# Changing a minibinder against an HNH domain-containing protein

The target was an HNH domain-containing protein from unclassified Caudoviricetes.

Target sequence: MGKKRRHTRVPPKPKSYSRALPGQCRFCAKPIFKNGFIHKRAQWHPMCALTWTIMNSPKDARRFVFIRDHGICAHCNYDCSPQGPDHARQIVQKLMQGFEVRKLGNWQLDHIVPLFAAQGNPDMWKLPNMQTLCEKCHVKKSKQDNETYSEFLCS

Starting binder: MKLMLDAIGQVIQKLNPEDKAKFMPRLKELRARYEEIKAAGDKEAMRELRKEVKGFLYKVFYVYFQQQ

Predicted structure:
């Protein structure tokens, strides 16, 4: 018994693919050490917590993907940036200086292996599994994912 | 802020030697400034430092993700 819950921008909680015990990281399930001893009160490695924060912050994840891709669609090479390559480079510089930039162009952050098929693999929540797709390519890719990974859609 | 600086430090330690050497001086500077500003209670300076730390976080983590 379980109601299927759709969270298009939020990954499953770590316990859904890891049964972390006291002193194990909720993201990677590996031990957390403090001064050479297992830190039973800790729930996250700092890097794992930051990775999770990126994954649970669509704003930050989109910024990391833009810093890498500059708004260029991975499938068709269409430039989805707001005002083209020179402006995209300026946006990247501002982001790397900590400035807020509201418009990053009309594109979708797409997980190459969709998160519903991640099977608890924490690498699926990292930048290498993220790509920039224009709206048309994103729709096409999403349909392909539903067929390719249909066994994970049994809701 | 301290958690963010600690996470950045752990990522820097995992980078190749050239990038580690490039980023460590900035991390040390930011940590020192954080302790100074925290002790002074200067909320405006802390807000500005947070922007700098966030920008540094993006730089370091981007490099880390590129290297896997």
């Amino acid at each position: 018994m379980g109601k299927k819950r759709r969270h298009t921008r939020v990954p499953p909680k770590p316990k859904s693919y890891s049964r972390a015990l006291p002193g194990q990281c909720r993201f990677c399930a590996k031990p957390i050490f403090k001064n050479g001893f297992i830190h039973k009160r800790a729930q996250w490695h700092p890097m794992c917590a930051l990775t999770w924060t990126i994954m649970n912050s669509p704003k930050d994840a989109r910024r990391f993907v833009f810093i890498r891709d500059h708004g260029i669609c991975a499938h068709c090479n269409y430039d989805c940036s707001p005002q083209g390559p020179d402006h995209a480079r300026q946006i990247v510089q501002k982001l790397m200086q900590g400035f807020e930039v509201r418009k990053l162009g009309n594109w979708q952050l797409d997980h190459i292996v969709p998160l519903f098929a991640a099977q608890g693999n924490p690498d699926m929540w990292k930048l290498p599994n993220m790509q920039t797709l224009c709206e048309k390519c994103h729709v096409k890719k999403s349909k392909q994912d539903n067929e390719t990974y249909s066994e994970f859609l049994c809701s | 802020m301290k958690l963010m600086l600690d996470a950045i430090g752990q990522v820097i330690q995992k980078l190749n030697p050239e990038d580690k050497a490039k980023f460590m001086p900035r991390l040390k500077e930011l940590r020192a400034r954080y302790e100074e500003i925290k002790a002074a209670g200067d909320k405006e300076a802390m807000r500005e430092l947070r922007k700098e730390v966030k920008g540094f976080l993006y730089k370091v983590f981007y490099v880390y993700f590129q290297q896997q």

All structures and binding outcomes here are predictions from modeled interfaces, not measurements.

## Q to Y at position 10, K to L at 14, G to A at 55

On the binder's first helix, Q10 grazed target M47 and K14 had no steady partner. On its third, G55 brushed target L95 through G98. The modeled changes appeared to enhance binding greatly, and this became the working design.

The pose shifted, and Y10 settled against target P46, while L14 and A55 added no contacts. Binder K54 moved its salt bridge from target E100 to D60, escaping the like-charged R63. Alanine may also have steadied the helix, but no change could be credited alone.

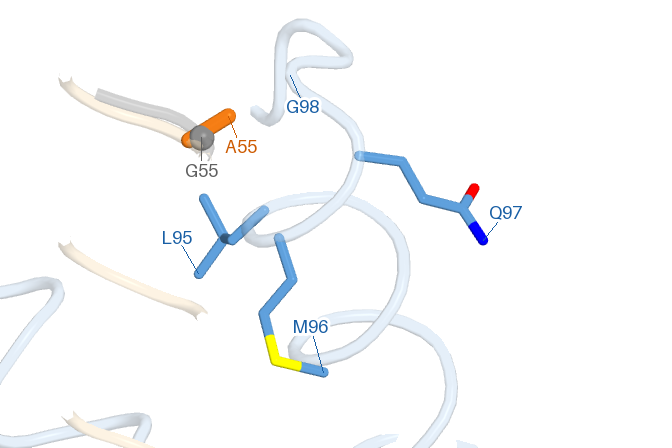
G to A at position 55 near target L95 through G98, poses superimposed, with the old side chain gray, the new one orange and target residues blue. These views use one predicted model apiece and draw its polar contacts as dashes; some don't hold up in repeat predictions, and the text doesn't count them.

## L to Q at position 3, Y to M at 10, F to Q at 61

Binder L3 lay against target W44, A49 and W52, Y10 against P46, and F61 against L50 and F64. Following these changes, the binder was predicted to bind far more weakly, and they were dropped.

No reliable pose emerged. Polar glutamines were probably poor covers for these hydrophobic patches.

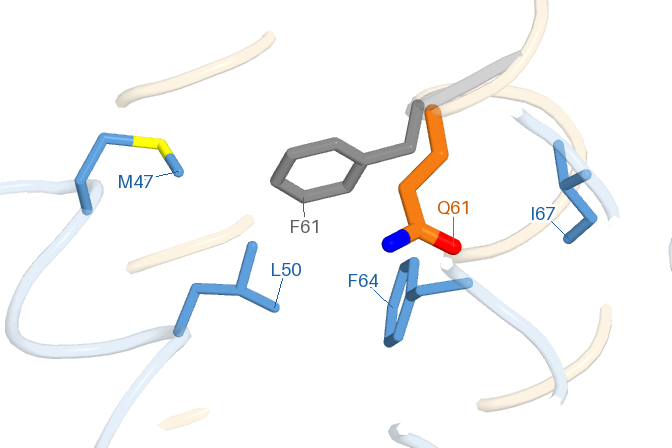
F to Q at position 61 near target L50 and F64, overlaid on the earlier pose.

## L to F at position 3, Y to M at 58

Binder L3 touched the target's W44 patch. Binder Y58 hydrogen-bonded to target D60 and nestled among R63, F64, I67, L95 and M96. With these changes, the predicted hold loosened sharply, so neither was kept.

The model could not place the binder with confidence. Methionine lacks tyrosine's ring and hydroxyl, a plausible cost in this partly charged, partly greasy site.

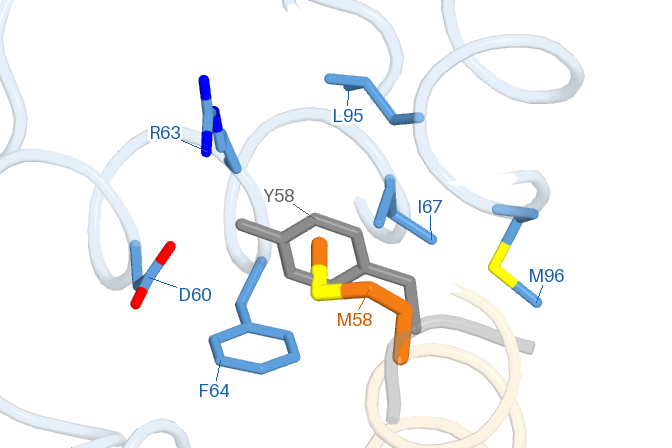
Y to M at position 58 among target D60, R63, F64, I67, L95 and M96.

## A to L at position 7, L to V at 57, F to Y at 65

Binder A7 skimmed target A49 and L50, L57 met F64, and F65 met I67 and R68. Engagement was expected to be badly impaired, and the working design stood.

L7 pressed against target P46, A49 and L50, V57 kept F64, and Y65 traded I67 for L127. These contacts did not explain the loss, though valine suits helices less than leucine does.

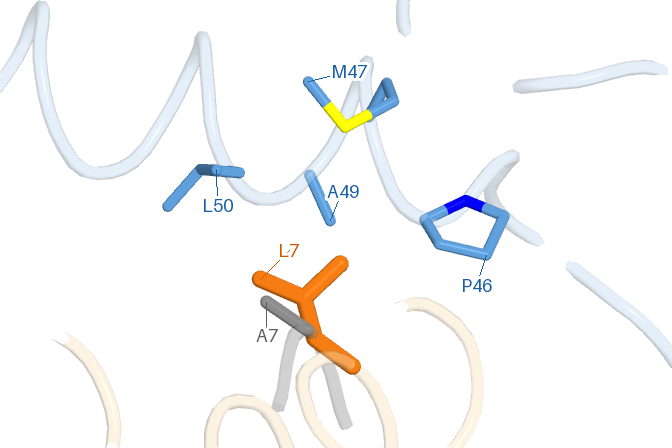
A to L at position 7 beside target P46, M47, A49 and L50.

## Y to E at position 10, L to M at 15

Binder Y10 rested against target P46, while L15, in a loop, had no lasting partner. The variant's predicted grip tightened, making it the working design.

E10 reached both P46 and M47 on the target, and M15 stayed out of contact. A ring at position 10 seemed dispensable, but the source of the gain was unclear.

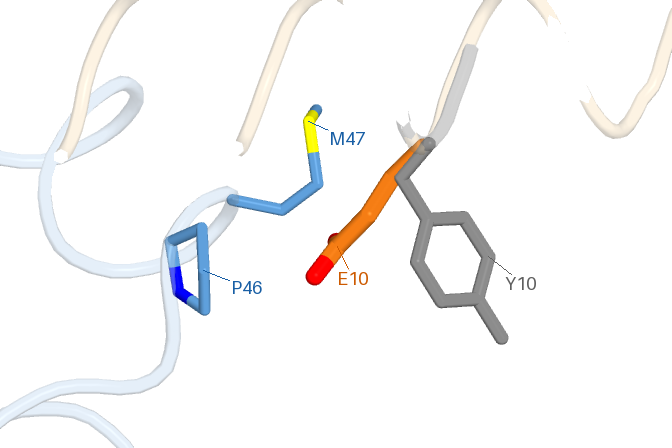
Y to E at position 10 beside target P46 and M47, poses superimposed.

## K to Y at position 54, A to V at 55, Y to D at 58

Binder K54 formed a salt bridge with target D60, A55 brushed L95 through G98, and Y58 filled the site around F64. This modeled trio appeared to impair binding severely and was discarded.

No dependable pose was found. Removing a positive charge and adding a negative one near target D60 probably hurt, as might losing the Y58 ring.

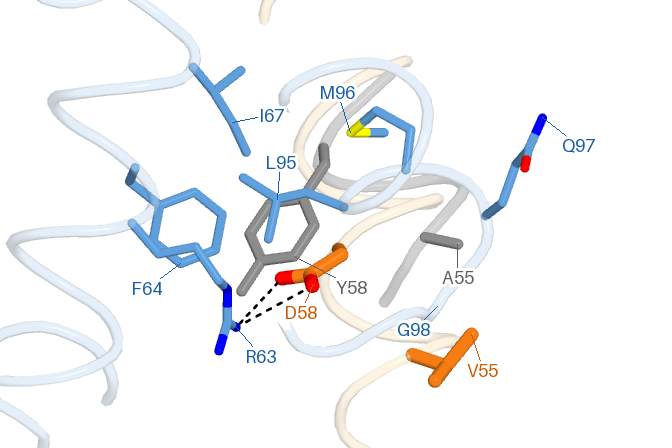
Y to D at position 58 and A to V at 55, with target R63, F64, I67 and L95 through G98.

## L to W at position 3, E to Q at 10, Y to W at 58

Binder L3 touched target W44 and A49, E10 touched P46 and M47, and Y58 occupied its usual site. Following the changes, predicted binding was much weaker, and the working design stayed.

Placement was again uncertain. Tryptophan may have been too bulky at either position.

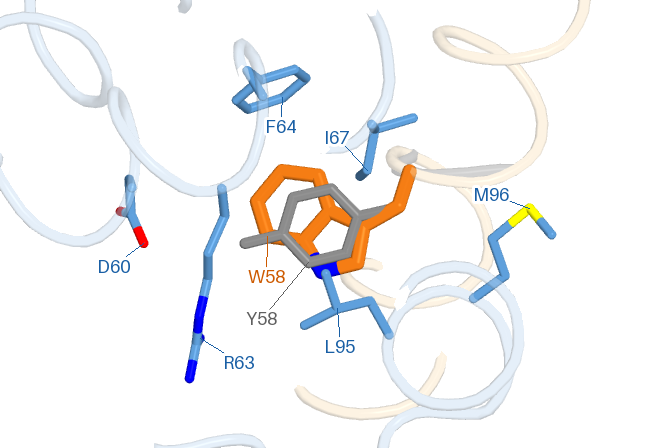
Y to W at position 58 near target R63, F64, I67 and M96, overlaid on the earlier pose.

## L to F at position 3, D to E at 6, E to D at 10

Binder L3 lay beside target W44 and A49, D6 beside P46, and E10 beside P46 and M47. With these changes, the computed hold tightened, and all were carried forward.

The pose shifted. F3 spread across target W44, A49, W52 and T53, while E6 only grazed R26, Q43 and W44. D10 met target A42 and hydrogen-bonded to the backbone of Q43 and W44, as a short carboxylate is well suited to do. Binder Q13 also gained a hydrogen bond to target K34.

Phenylalanine's fit here suggested that methionine at 58 had caused the earlier pair's loss, although the background differed.

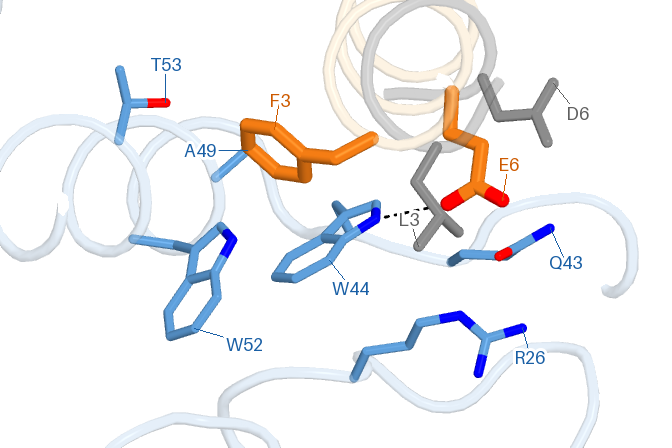
L to F at position 3 and D to E at 6 near target R26, Q43, W44 and W52, poses superimposed.

## V to Y at position 11, A to W at 55, K to D at 59

Binder V11 contacted target P46, A55 sat against M96 and Q97, and K59 lay along M96. Engagement was predicted to suffer heavily, so these were set aside.

The model found no convincing arrangement. Large rings replacing small interface residues probably caused crowding.

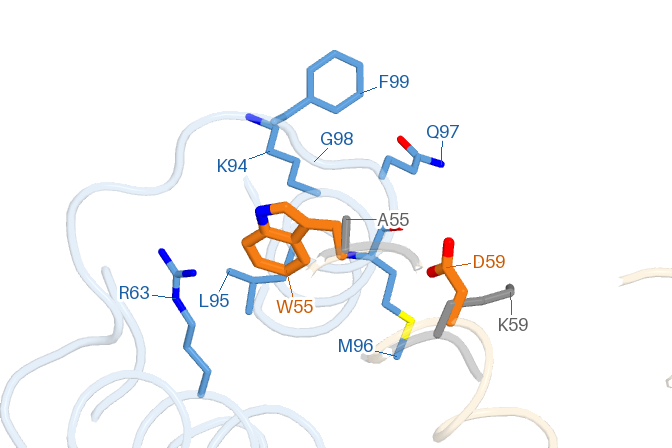
A to W at position 55 and K to D at 59 near target K94 through F99, overlaid on the earlier pose.

## D to F at position 10, Q to E at 13

Binder D10 hydrogen-bonded to the target's Q43 and W44 backbone, and Q13 to target K34. The variant's predicted grip loosened greatly, and it was not kept.

F10 touched target I32, A42 and W44 through P46, and E13 held K34 through a backbone hydrogen bond. The broader packing apparently could not replace aspartate's bonds.

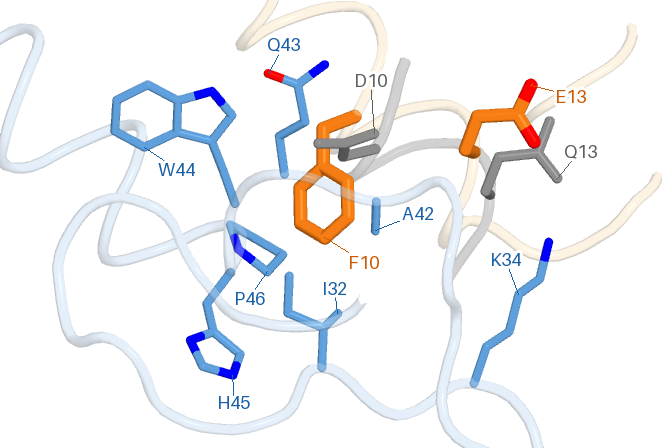
D to F at position 10 and Q to E at 13, with target I32, K34 and A42 through P46.

## D to E at position 10, A to G at 55

Binder D10 gripped the target's loop backbone, and A55 met target M96 and Q97. These modeled reversions appeared to impair binding greatly, leaving the working design unchanged.

E10 merely skimmed target W44 and P46, and G55 made only light contact. Glutamate had served in the earlier pose but seemed too long for the backbone bonds in this one. Glycine may have added to the cost.

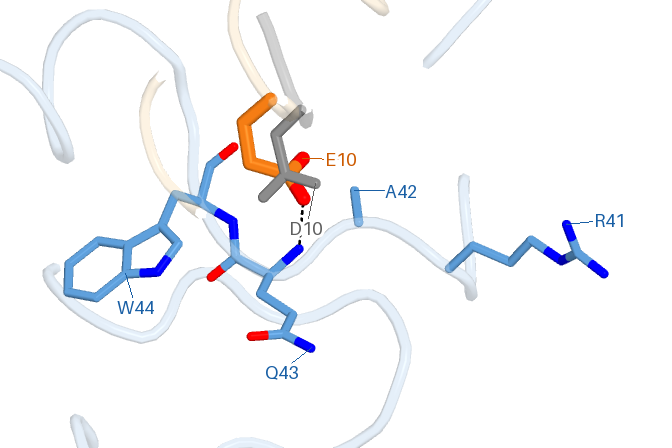
D to E at position 10 beside target R41 through W44.

## F to M at position 3, E to R at 6, Y to K at 64

Binder F3 covered the target's W44 and W52 patch, E6 grazed R26, Q43 and W44, and binder Y64 met target P46. Following these changes, the binder was predicted to bind much more weakly, and none was retained.

M3 only brushed target T53, while R6 and K64 found no steady partners. Lost aromatic packing was a likely cause, perhaps alongside repulsion from target R26.

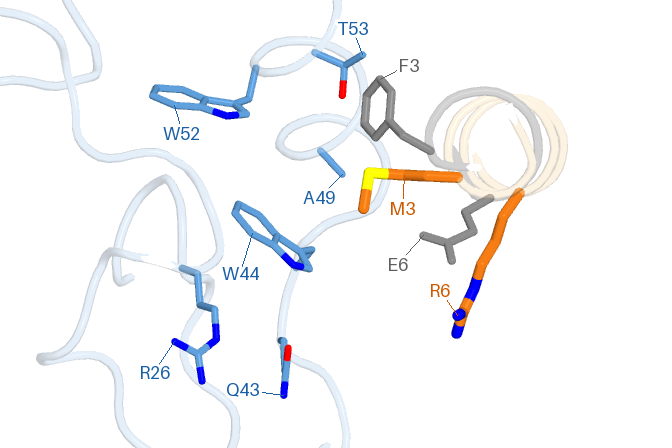
F to M at position 3 and E to R at 6 near target R26, W44 and W52.

## F to H at position 3, Y to F at 62

Binder F3 spanned target W44, A49, W52 and T53, and Y62 lay against I67 and M96. With this pair, the modeled hold loosened considerably, and the working design stood.

F62 kept its partners, but H3 touched only target R26 and W44. The smaller, more polar ring was the likelier culprit, though it was not tested alone.

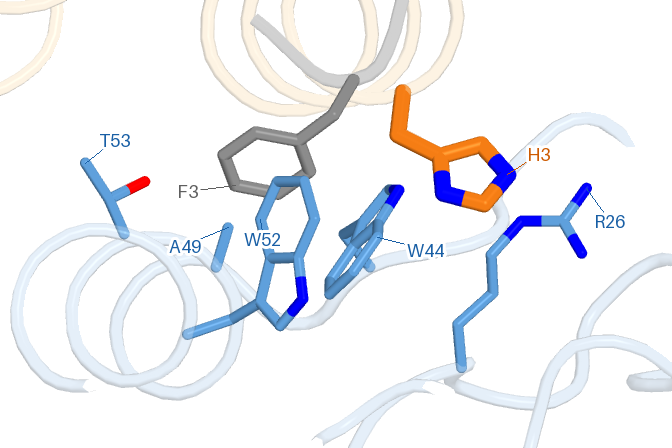
F to H at position 3 among target R26, W44, A49, W52 and T53.

## E to M at position 6, F to Y at 61, F to Q at 65

Binder E6 made light contact around target W44, F61 met A49, L50 and F64, and F65 met P46, M47 and L50. Engagement was expected to be greatly impaired, so the variant was dropped.

The pose shifted and binder D10 lost its backbone bonds. M6 grazed target W44 and A49, Y61 kept F64 and reached L127, and Q65 lost steady contact. Uncovering the hydrophobic surface around target L50 was probably costly.

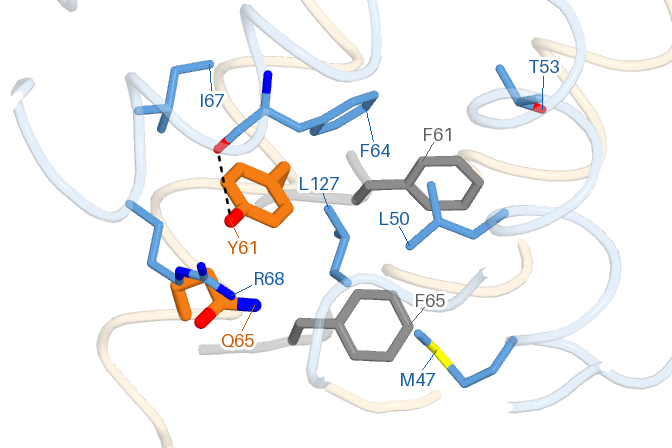
F to Y at position 61 and F to Q at 65 near target M47, L50, F64 and L127.

## E to K at position 6, D to N at 10, K to R at 59

Binder E6 sat near target R26, D10 bonded to the loop backbone, and K59 ran along M96. The variant's computed grip loosened sharply, and it was discarded.

N10 touched target A42 and W44 without the hydrogen bonds, K6 had no stable partner, and R59 only skimmed M96. Asparagine matches aspartate in size, suggesting that the charge mattered too.

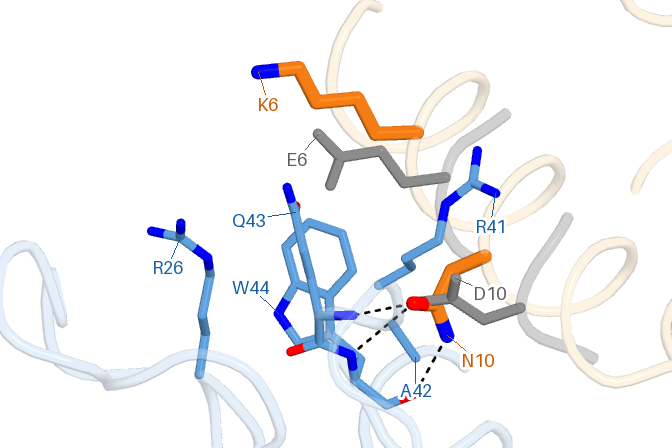
D to N at position 10 and E to K at 6, with target R26 and R41 through W44.

## F to M at position 3, L to F at 14, K to R at 59

Binder F3 covered the target's W44 patch, L14 touched K34 and P46, and K59 touched M96. The modeled changes appeared to impair binding and were not kept.

M3 met target Y17, R26 and W52 but left W44, A49 and T53. F14 added target I32 and H39, and R59 hydrogen-bonded to the M96 backbone. These gains apparently did not offset losing the F3 ring and binder Q13's bond to target K34.

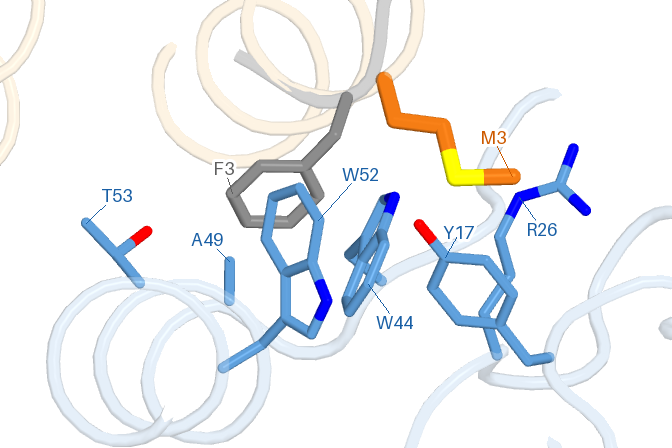
F to M at position 3 among target Y17, R26, W44, A49, W52 and T53.

## What this target wants from a binder

The best design was the variant that introduced F3, E6 and D10, retaining L14, M15 and A55 from earlier changes. Its interface was modeled confidently, and its predicted binding was far stronger than the starting binder's.

Final binder: MKFMLEAIGDVIQLMNPEDKAKFMPRLKELRARYEEIKAAGDKEAMRELRKEVKAFLYKVFYVYFQQQ

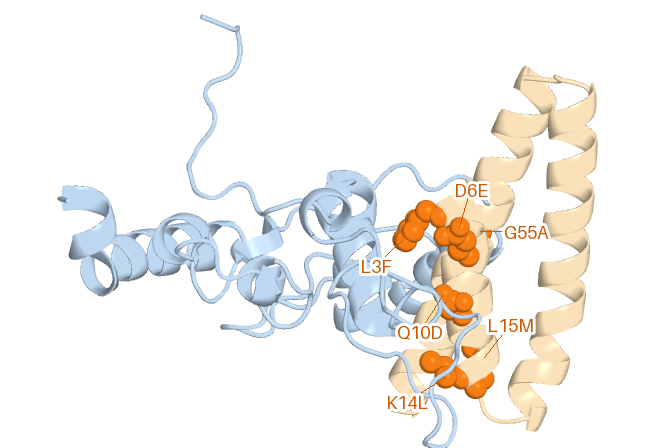
The final complex, with the target pale blue, the binder pale orange and side chains that differ from the start as orange spheres.

Changes always came in groups, so preferences at single positions remained inferences. On the binder's first helix, the predictions favored phenylalanine at 3 for the target's W44 and W52 patch, and aspartate at 10 for the Q43 and W44 backbone. Binder V11, Q13 and L14 supported these around target P46 and K34.

On the third helix, they favored lysine at 54 for target D60, a small alanine at 55 against M96 and Q97, and tyrosine at 58 to hydrogen-bond with D60 and R63 while covering F64 and I67. The binder's rings at 61, 62, 64 and 65 covered the hydrophobic surface formed by target P46, L50, F64, I67 and M96.

The predictions disfavored variants with added bulk at binder positions 7, 11 or 55, positive charge at 6, polar replacements at 3, 61 or 65, or any tested substitute for Y58. Once D10 had engaged the target's backbone, even its closest chemical relatives failed to reproduce those bonds.